Refining a minibinder against an Lrp/AsnC family regulator

The target is an Lrp/AsnC family transcriptional regulator from Halobacteriales.

Target sequence: MADTDSSDGGSEDGREDGEPPLDAIRGDPHDRATVTAADAATADRLAALERAGAVEGYVPHVDYDALGLRTALLRVDAHHGNGTTVADDLRDGPGMAVYRTCGRFDVVAVCRFPSTAALERTATRLASDPRVRGHRVAVARHAVVEDGPLDVVGDGD

Starting binder sequence: MDEAEIFRALRDQGVDLPEDLSPEQRAAIAEWAREALRRPGEAGSMELEVDGRPRVLIIFLSGRFLLAPKMTEEEYRRRR

Predicted structure:
């Protein structure tokens, strides 16, 4: 409590500055019916996000370790101009989250595999791919959190 | 590990790199392999050229290295 500041209205901020209504998707995972049943205003805001296409759908929140799947973090350094096609191939294959990234690597993916052997086969295929300069893959020991609650601190700049 | 120790370790695993690699190529391979050896349990690969042909140096999750052929762009287009 040593750093108590005034209300979160600090300087000349715009707490209602037109940010999307993110509070409808904040917090721990819930099914849609539970969220909308608890609060009509939350239901309206969630529906607005759905109409806008910002909420694209709903999926079960899955414990992949319990399903016996190995999670791997795959990072790919692609030759110039090839990052998008490599990312698309991973999206169409083992990639459950695939990003085009800046920096040392061009593509980063979260992948699930039924075995270490399946992971090694995919990694070896990438290594042989002429679009690829190199890659790194690390196997997650376990998931600490996936799809954790959205916690946007204030509406800071 | 210095560069000579790295290359000895690769050779001991059956990775036969040519003796006429440039100093720049040798340094790049040594740095990559040193980093790979510092991180057991990560796999990875590094593209290189050996005798005018594309190759890839791979480290598996087990910590073993392999030098393997790599498809050319022409071969890749033909298979896709």
């Amino acid at each position: 409590m040593a750093d108590t500041d005034s209300s979160d209205g600090g300087s000349e901020d715009g707490r209602e500055d037109g940010e999307p209504p993110l509070d409808a998707i904040r917090g721990d995972p819930h099914d849609r019916a539970t969220v909308t049943a608890a609060d009509a205003a939350t239901a309206d805001r969630l529906a607005a996000l759905e109409r806008a296409g910002a909420v694209e759908g709903y999926v079960p929140h899955v414990d992949y370790d319990a399903l016996g799947l190995r999670t791997a973090l795959l990072r790919v350094d692609a030759h110039h101009g090839n990052g998008t096609t490599v990312a698309d191939d991973l999206r169409d294959g083992p990639g459950m989250a695939v990003y085009r990234t800046c920096g040392r690597f061009d593509v980063v993916a979260v992948c699930r595999f039924p075995s270490t052997a399946a992971l090694e086969r995919t990694a070896t295929r990438l290594a042989s791919d002429p679009r690829v300069r190199g890659h790194r893959v690390a196997v997650a020991r376990h998931a600490v959190v996936e799809d954790g609650p959205l916690d946007v601190v204030g509406d800071g700049d | 590990m210095d560069e000579a120790e790295i290359f000895r370790a690769l050779r001991d695993q059956g990775v036969d790199l040519p003796e006429d690699l440039s100093p720049e190529q040798r340094a790049a391979i040594a740095e990559w392999a040193r980093e790979a050896l510092r991180r057991p349990g990560e796999a990875g690969s590094m593209e290189l050229e050996v005798d005018g042909r594309p190759r890839v140096l791979i480290i598996f999750l087990s910590g073993r290295f392999l030098l393997a052929p790599k498809m050319t762009e022409e071969e890749y287009r033909r298979r896709r």

All structures and binding outcomes described here are computed predictions, not measurements.

The first step is S45P, and this variant is predicted to bind worse than the starting design. Ser45, in the binder's first strand, pairs backbone to backbone with the target's His135 and adds hydrogen bonds through its hydroxyl. Proline has neither a hydroxyl nor an amide hydrogen, and merely rests against target Ala127 and His135. The nearby backbone bond from binder Ala43 to target Val137 also disappears, suggesting a loosened strand pairing. The starting design remains the baseline.

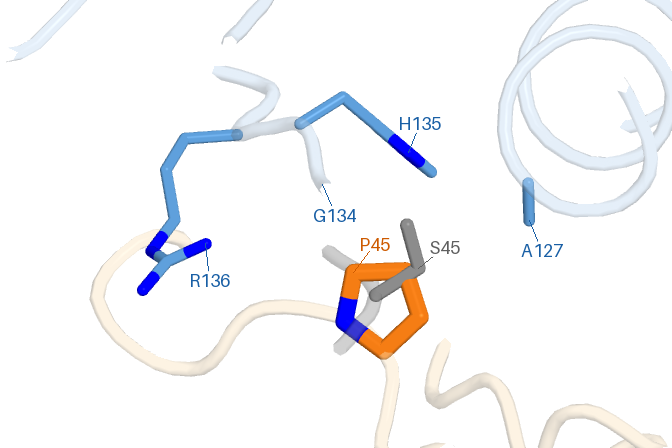
S45P with target Ala127, Gly134, His135 and Arg136, showing the old side chain in gray, the new one in orange and target residues in blue. These views use one predicted model apiece and draw its polar contacts as dashes; the description keeps to bonds found in a majority of the models.

A36G, in the binder's second helix, is predicted to be on par with the baseline. Ala36 only grazes the target's Arg136, and glycine makes no lasting contact, so there is probably little to lose. Binder Trp32 and Glu42 pick up contacts with that arginine without evident benefit, and the replacement is not kept.

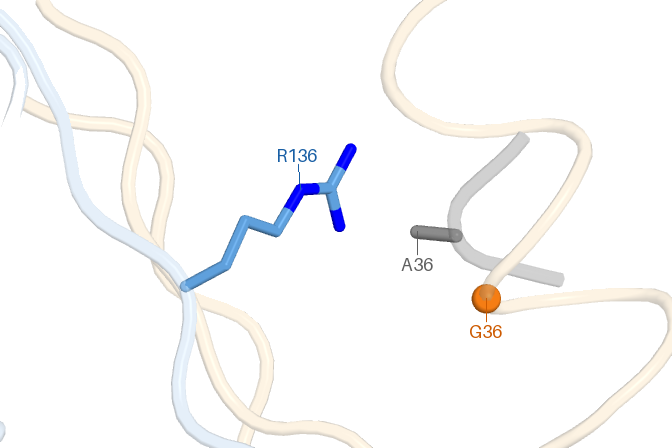
A36G beside target Arg136.

E35Y, in the same helix, keeps predicted affinity at about the baseline level. Glu35 lies at the fringe of the target's Arg136, and tyrosine, despite its size, finds no steady partner. Elsewhere, binder Trp32 settles against that arginine, while binder Lys70 loses a hydrogen bond to target Ala127. The baseline is unchanged.

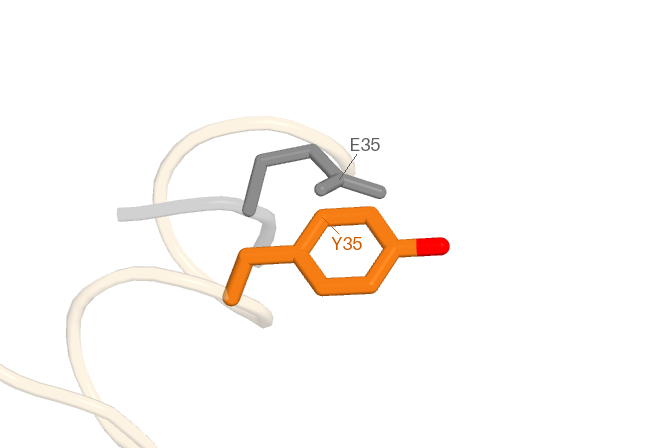
E35Y with the old binder laid onto the new pose and no target residue near enough to draw.

Benchmarked against the baseline, the K70N variant ranks far lower for predicted binding. From a binder loop, Lys70 lies against the target's Ser128 and hydrogen bonds to the backbone of its Ala127, Asp129 and Val132. A lysine's charged tip can serve several carbonyl oxygens at once, and the shorter, neutral asparagine probably cannot substitute. The variant cannot be placed reliably on the target, so its contacts are unknown. Lysine stays.

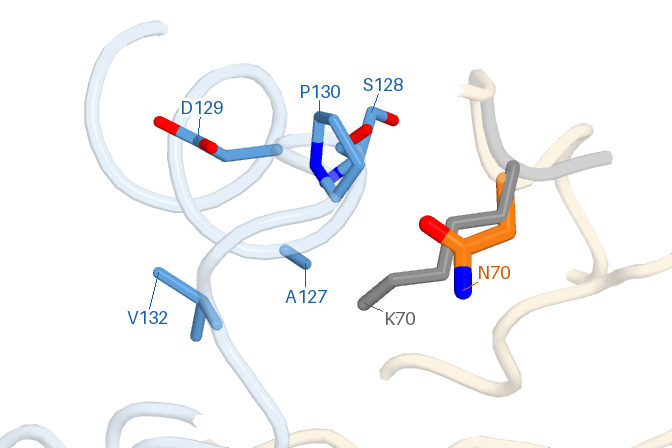
K70N with target Ala127, Ser128, Asp129, Pro130 and Val132.

For A43F, the computed result is tighter binding. Ala43, in the binder's first strand, offers only a backbone hydrogen bond to the target's Val137. Phenylalanine keeps that bond and lays its ring against Glu120, Ala123 and Thr124 on a target helix and His135 and Val137 on a target strand. It probably fills space between them that a methyl group leaves empty. Binder Glu42 also gains a salt bridge to target Arg136. The A43F design becomes the baseline.

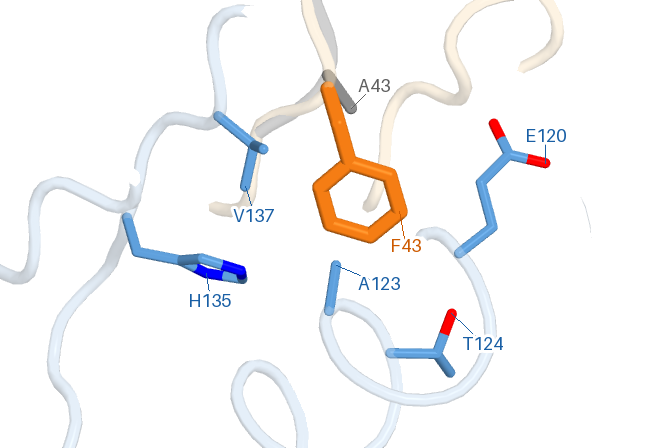
A43F with target Glu120, Ala123, Thr124, His135 and Val137.

The next step repeats K70N on this baseline, and the modelled interaction loses much of its strength. Once more, removing the lysine that bonds to the target backbone leaves no trustworthy bound arrangement. Binder Phe43 apparently cannot compensate, and the replacement is dropped.

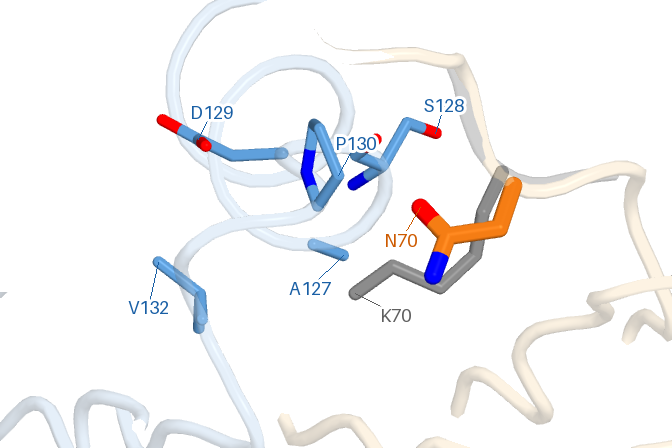
K70N with target Ala127, Ser128, Asp129, Pro130 and Val132.

The S45A variant is predicted to bind far worse than the baseline. Alanine preserves the backbone pairing with target His135 and the contact with target Ala127, but loses serine's side-chain hydrogen bonds to that histidine. Both replacements tried here remove the hydroxyl, which suggests that it matters, although the contacts do not explain why alanine costs more than proline did against the earlier baseline. Serine is retained.

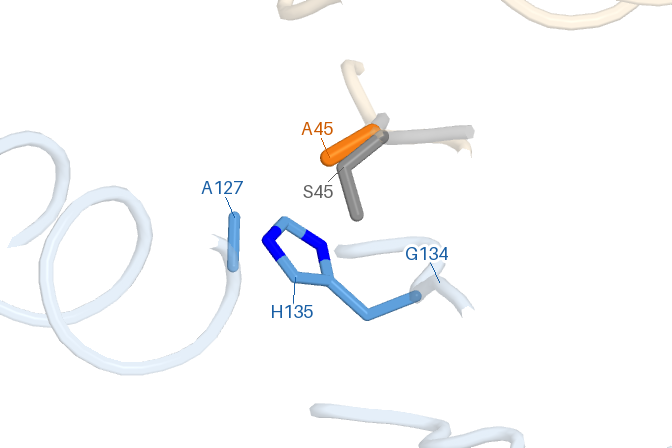
S45A with target Ala127, Gly134 and His135.

E73W, in the binder's third helix, is expected to give a better binder than the baseline. Glu73 scarcely reaches the target's Pro130, whereas tryptophan lies against Asn82, Pro130 and Arg131 in the target's loops. A broad aromatic face suits a proline ring and the long stem of an arginine, which plausibly explains the gain, even as binder Tyr76 loses a hydrogen bond to target Asp89. The baseline now carries A43F and E73W.

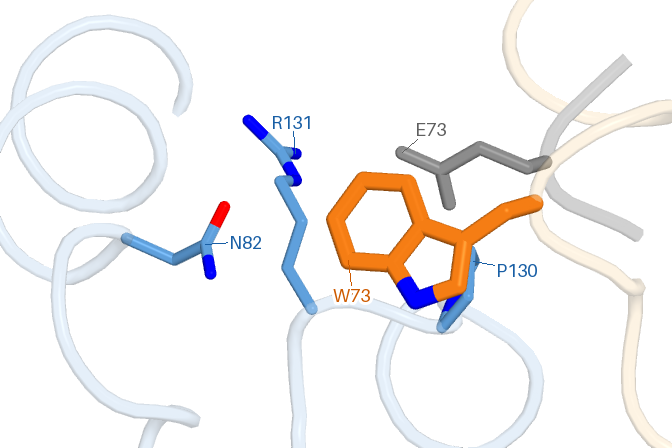
E73W with target Asn82, Pro130 and Arg131.

Relative to this baseline, E47P sharply lowers predicted affinity. Glu47, in the binder's first strand, pairs with the backbone of target Arg133 and hydrogen bonds to target His79, while nestling against both. Proline still touches the arginine but makes neither bond. As at binder position 45, it seems ill suited to a strand that pairs with the target, and it is discarded.

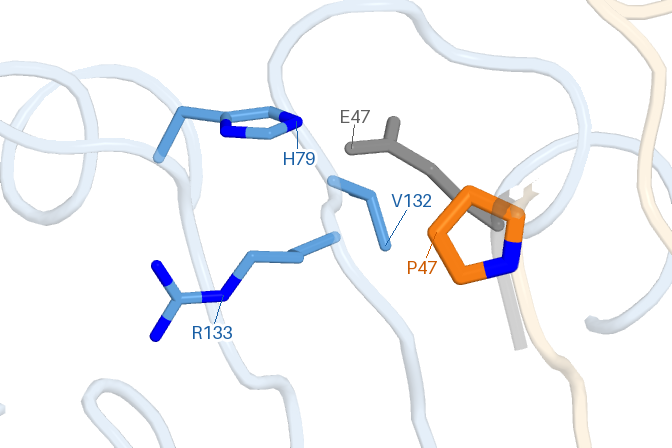
E47P with target His79, Val132 and Arg133.

Compared with the baseline, the T72P variant ranks much lower for predicted binding. Thr72, in a binder loop, only brushes the target's Pro130, and proline makes fuller contact there. However, binder Trp73 acquires new partners, and binder Glu42, Phe43 and Ser45 each lose some packing. A stiffer loop may shift how the whole binder sits. Threonine stays.

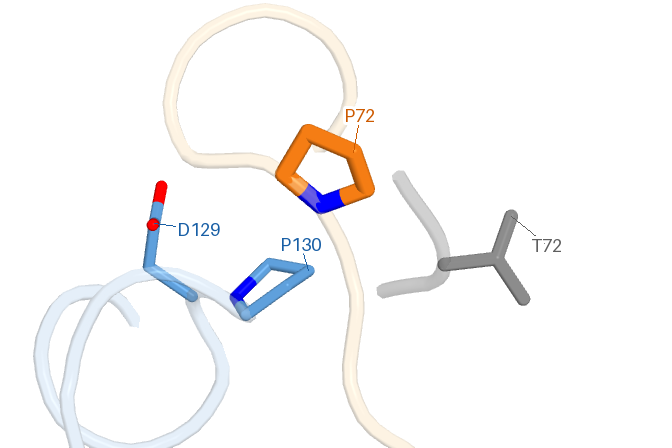
T72P with target Asp129 and Pro130, the old binder laid onto the new pose.

Computation gives Y76G far weaker binding. Tyr76, in the binder's third helix, covers the target's Pro130 and Arg131 and hydrogen bonds to the latter. Glycine makes only a glancing contact with target Arg125, and binder Met71 and Trp73 also come away from target Pro130. The tyrosine thus appears to hold this cluster together, and glycine may weaken the helix as well. The baseline stands.

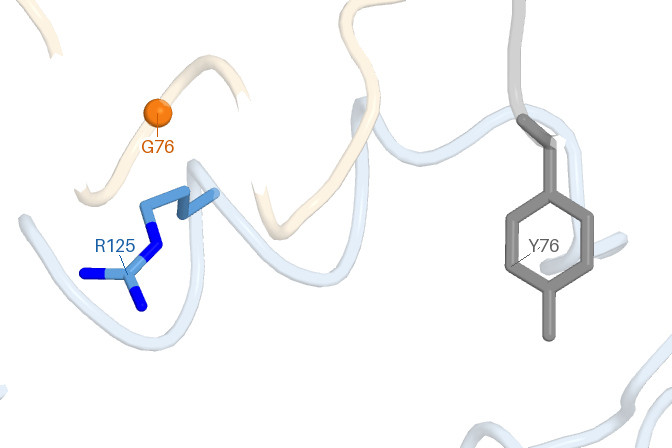
Y76G beside target Arg125.

With M71F, the modelled interaction loses strength against the baseline. Met71, in a binder loop, hydrogen bonds through its backbone to the target's Ser128 and leans on its Pro130. Phenylalanine keeps the backbone-to-backbone bond but loses the additional bond to the serine, and rests on that residue instead of the proline. The flexible methionine probably fits here more easily than a rigid ring, and it is kept.

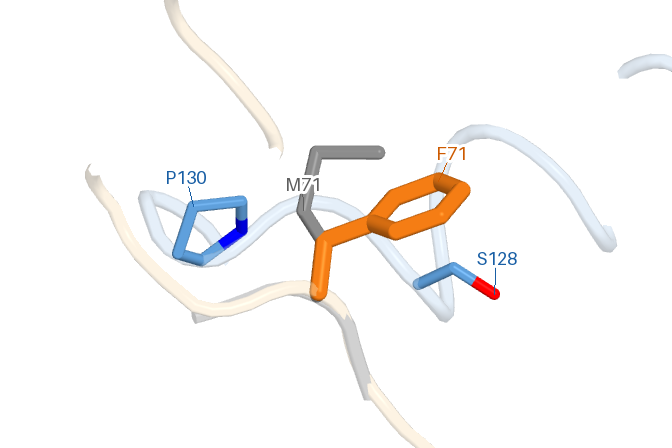
M71F with target Ser128 and Pro130.

The E42G variant is predicted to bind worse. Glu42, in the loop before the binder's first strand, forms salt bridges with the target's Arg75 and Arg136 and lies along its strand from Arg136 to Ala138. Glycine leaves just a faint touch on target Val137. Lost charge pairing and packing are the likely causes, and the baseline is unchanged.

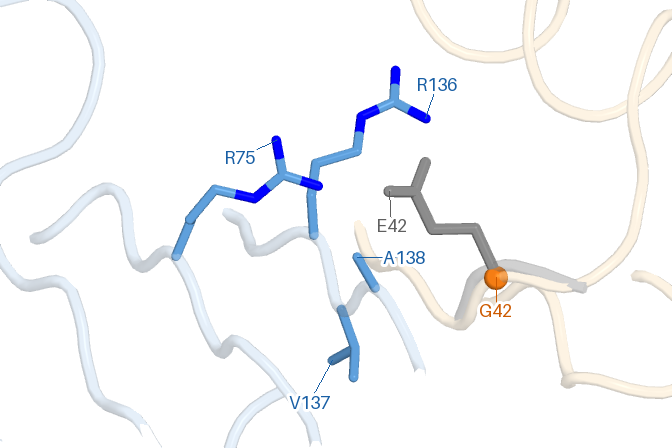
E42G with target Arg75, Arg136, Val137 and Ala138.

G41E, in the same loop, is expected to give a much poorer binder than the baseline. Gly41 hardly meets the target's Val139, while glutamate adds a backbone bond to it and a salt bridge to target Arg141. These local gains do not explain the result. The cost may lie elsewhere, since binder Phe43 loses packing against target His135, binder Leu61 loses packing against target Glu120, and binder Met71 loses a bond to target Ser128. Glycine stays.

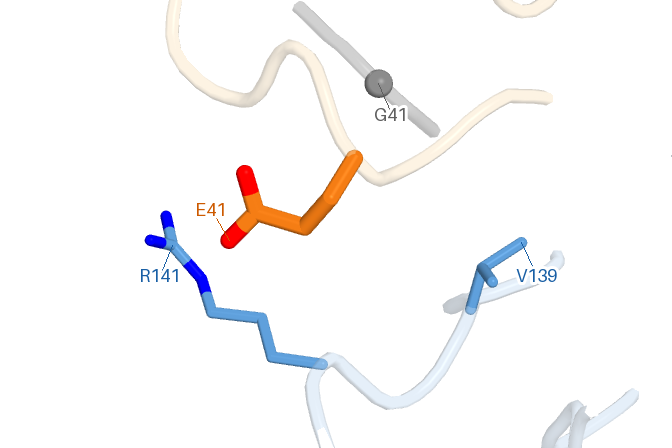
G41E with target Val139 and Arg141.

K70V greatly lowers predicted affinity relative to the baseline. Valine's short, nonpolar side chain cannot reproduce lysine's hydrogen bonds to the target backbone, and as with asparagine, the binder's placement is too uncertain to interpret. Together these steps suggest a need for both reach and a hydrogen-bonding tip. The replacement is not carried forward.

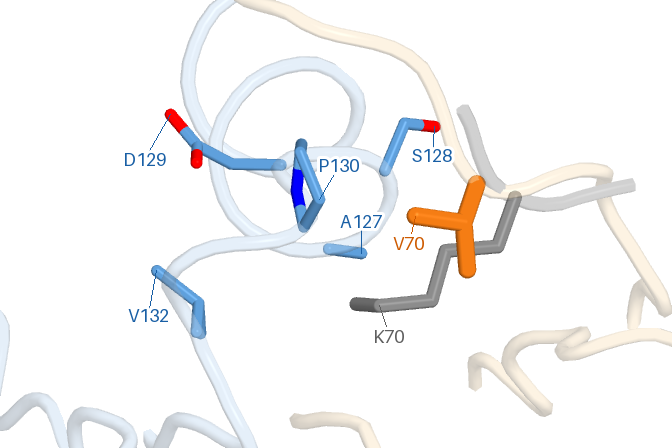
K70V with target Ala127, Ser128, Asp129, Pro130 and Val132.

Set against the baseline, the F60E variant ranks lower for predicted binding. Phe60, in the binder's second strand, rests on the target's Glu120. Glutamate holds no stable contact, perhaps because the like charges repel, and binder Phe43 loses its packing against target Glu120 and Ala123. Phenylalanine is retained.

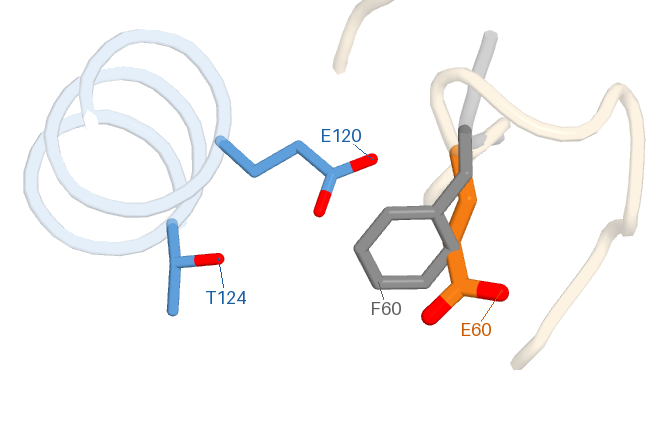
F60E with target Glu120 and Thr124.

For F60K, computed binding is far weaker than the baseline. Lysine keeps the contact with target Glu120 and even adds a salt bridge, yet binder Tyr76 lets go of target Arg131 and binder Met71 loses a bond to target Ser128. Since both charges fare poorly, the position probably depends on its nonpolar ring, though the local contacts do not explain lysine's larger penalty. The replacement is dropped.

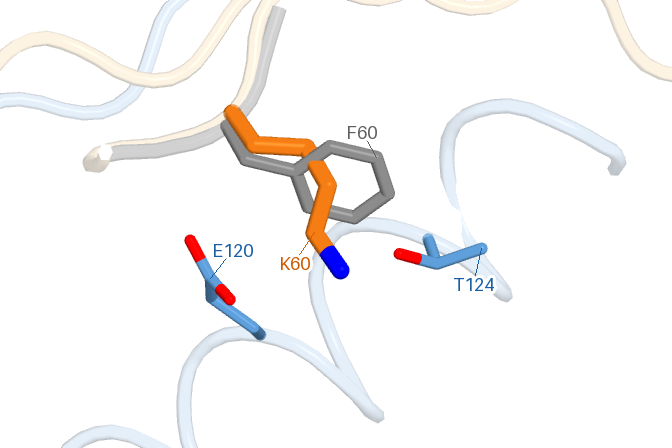
F60K with target Glu120 and Thr124.

The best design overall carries A43F and E73W. It is predicted to bind far better than the starting design, and its interface is modelled with confidence.

Final binder sequence: MDEAEIFRALRDQGVDLPEDLSPEQRAAIAEWAREALRRPGEFGSMELEVDGRPRVLIIFLSGRFLLAPKMTWEEYRRRR

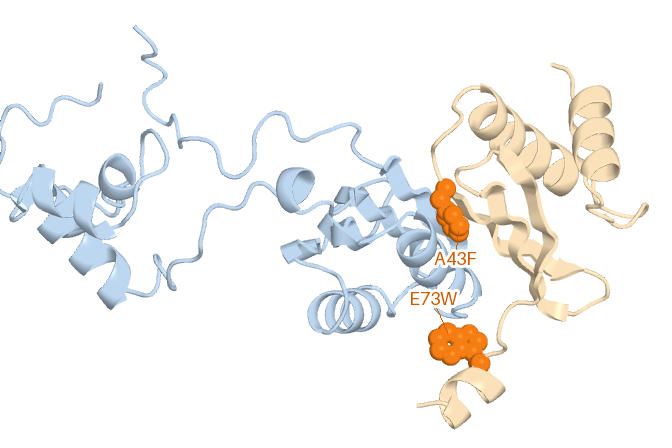
The final complex, with the target in pale blue, the binder in pale orange and the A43F and E73W side chains as orange spheres.

The predictions favor a binder whose first strand pairs, through positions 43, 45 and 47, with the target's Val137, His135 and Arg133. Along that stretch they favor an acidic residue at 42 facing target Arg75 and Arg136, an aromatic ring at 43 between the target's helix and strand, a small hydroxyl side chain at 45, and glutamate at 47 reaching target His79. Binder Val56, Ile58, Phe60 and Leu61 supply nonpolar packing against the target helix, though of these only position 60 is varied here.

At the end of that helix, the predictions favor binder Lys70 bonding to the target backbone, with flexible Met71 and aromatic Trp73 and Tyr76 of the binder gathered around the target's Pro130. Binder positions 35 and 36 appear indifferent to the replacements tried.

The changes to avoid in the binder are proline at 45, 47 or 72, shorter side chains at 42, 45, 70 or 76, phenylalanine at 71, glutamate at 41 and either charge at 60. A new salt bridge does not by itself improve predicted binding. Both predicted gains come from placing an aromatic ring where the old side chain contributes little, while the strand pairing and the lysine's hydrogen bonds stay intact.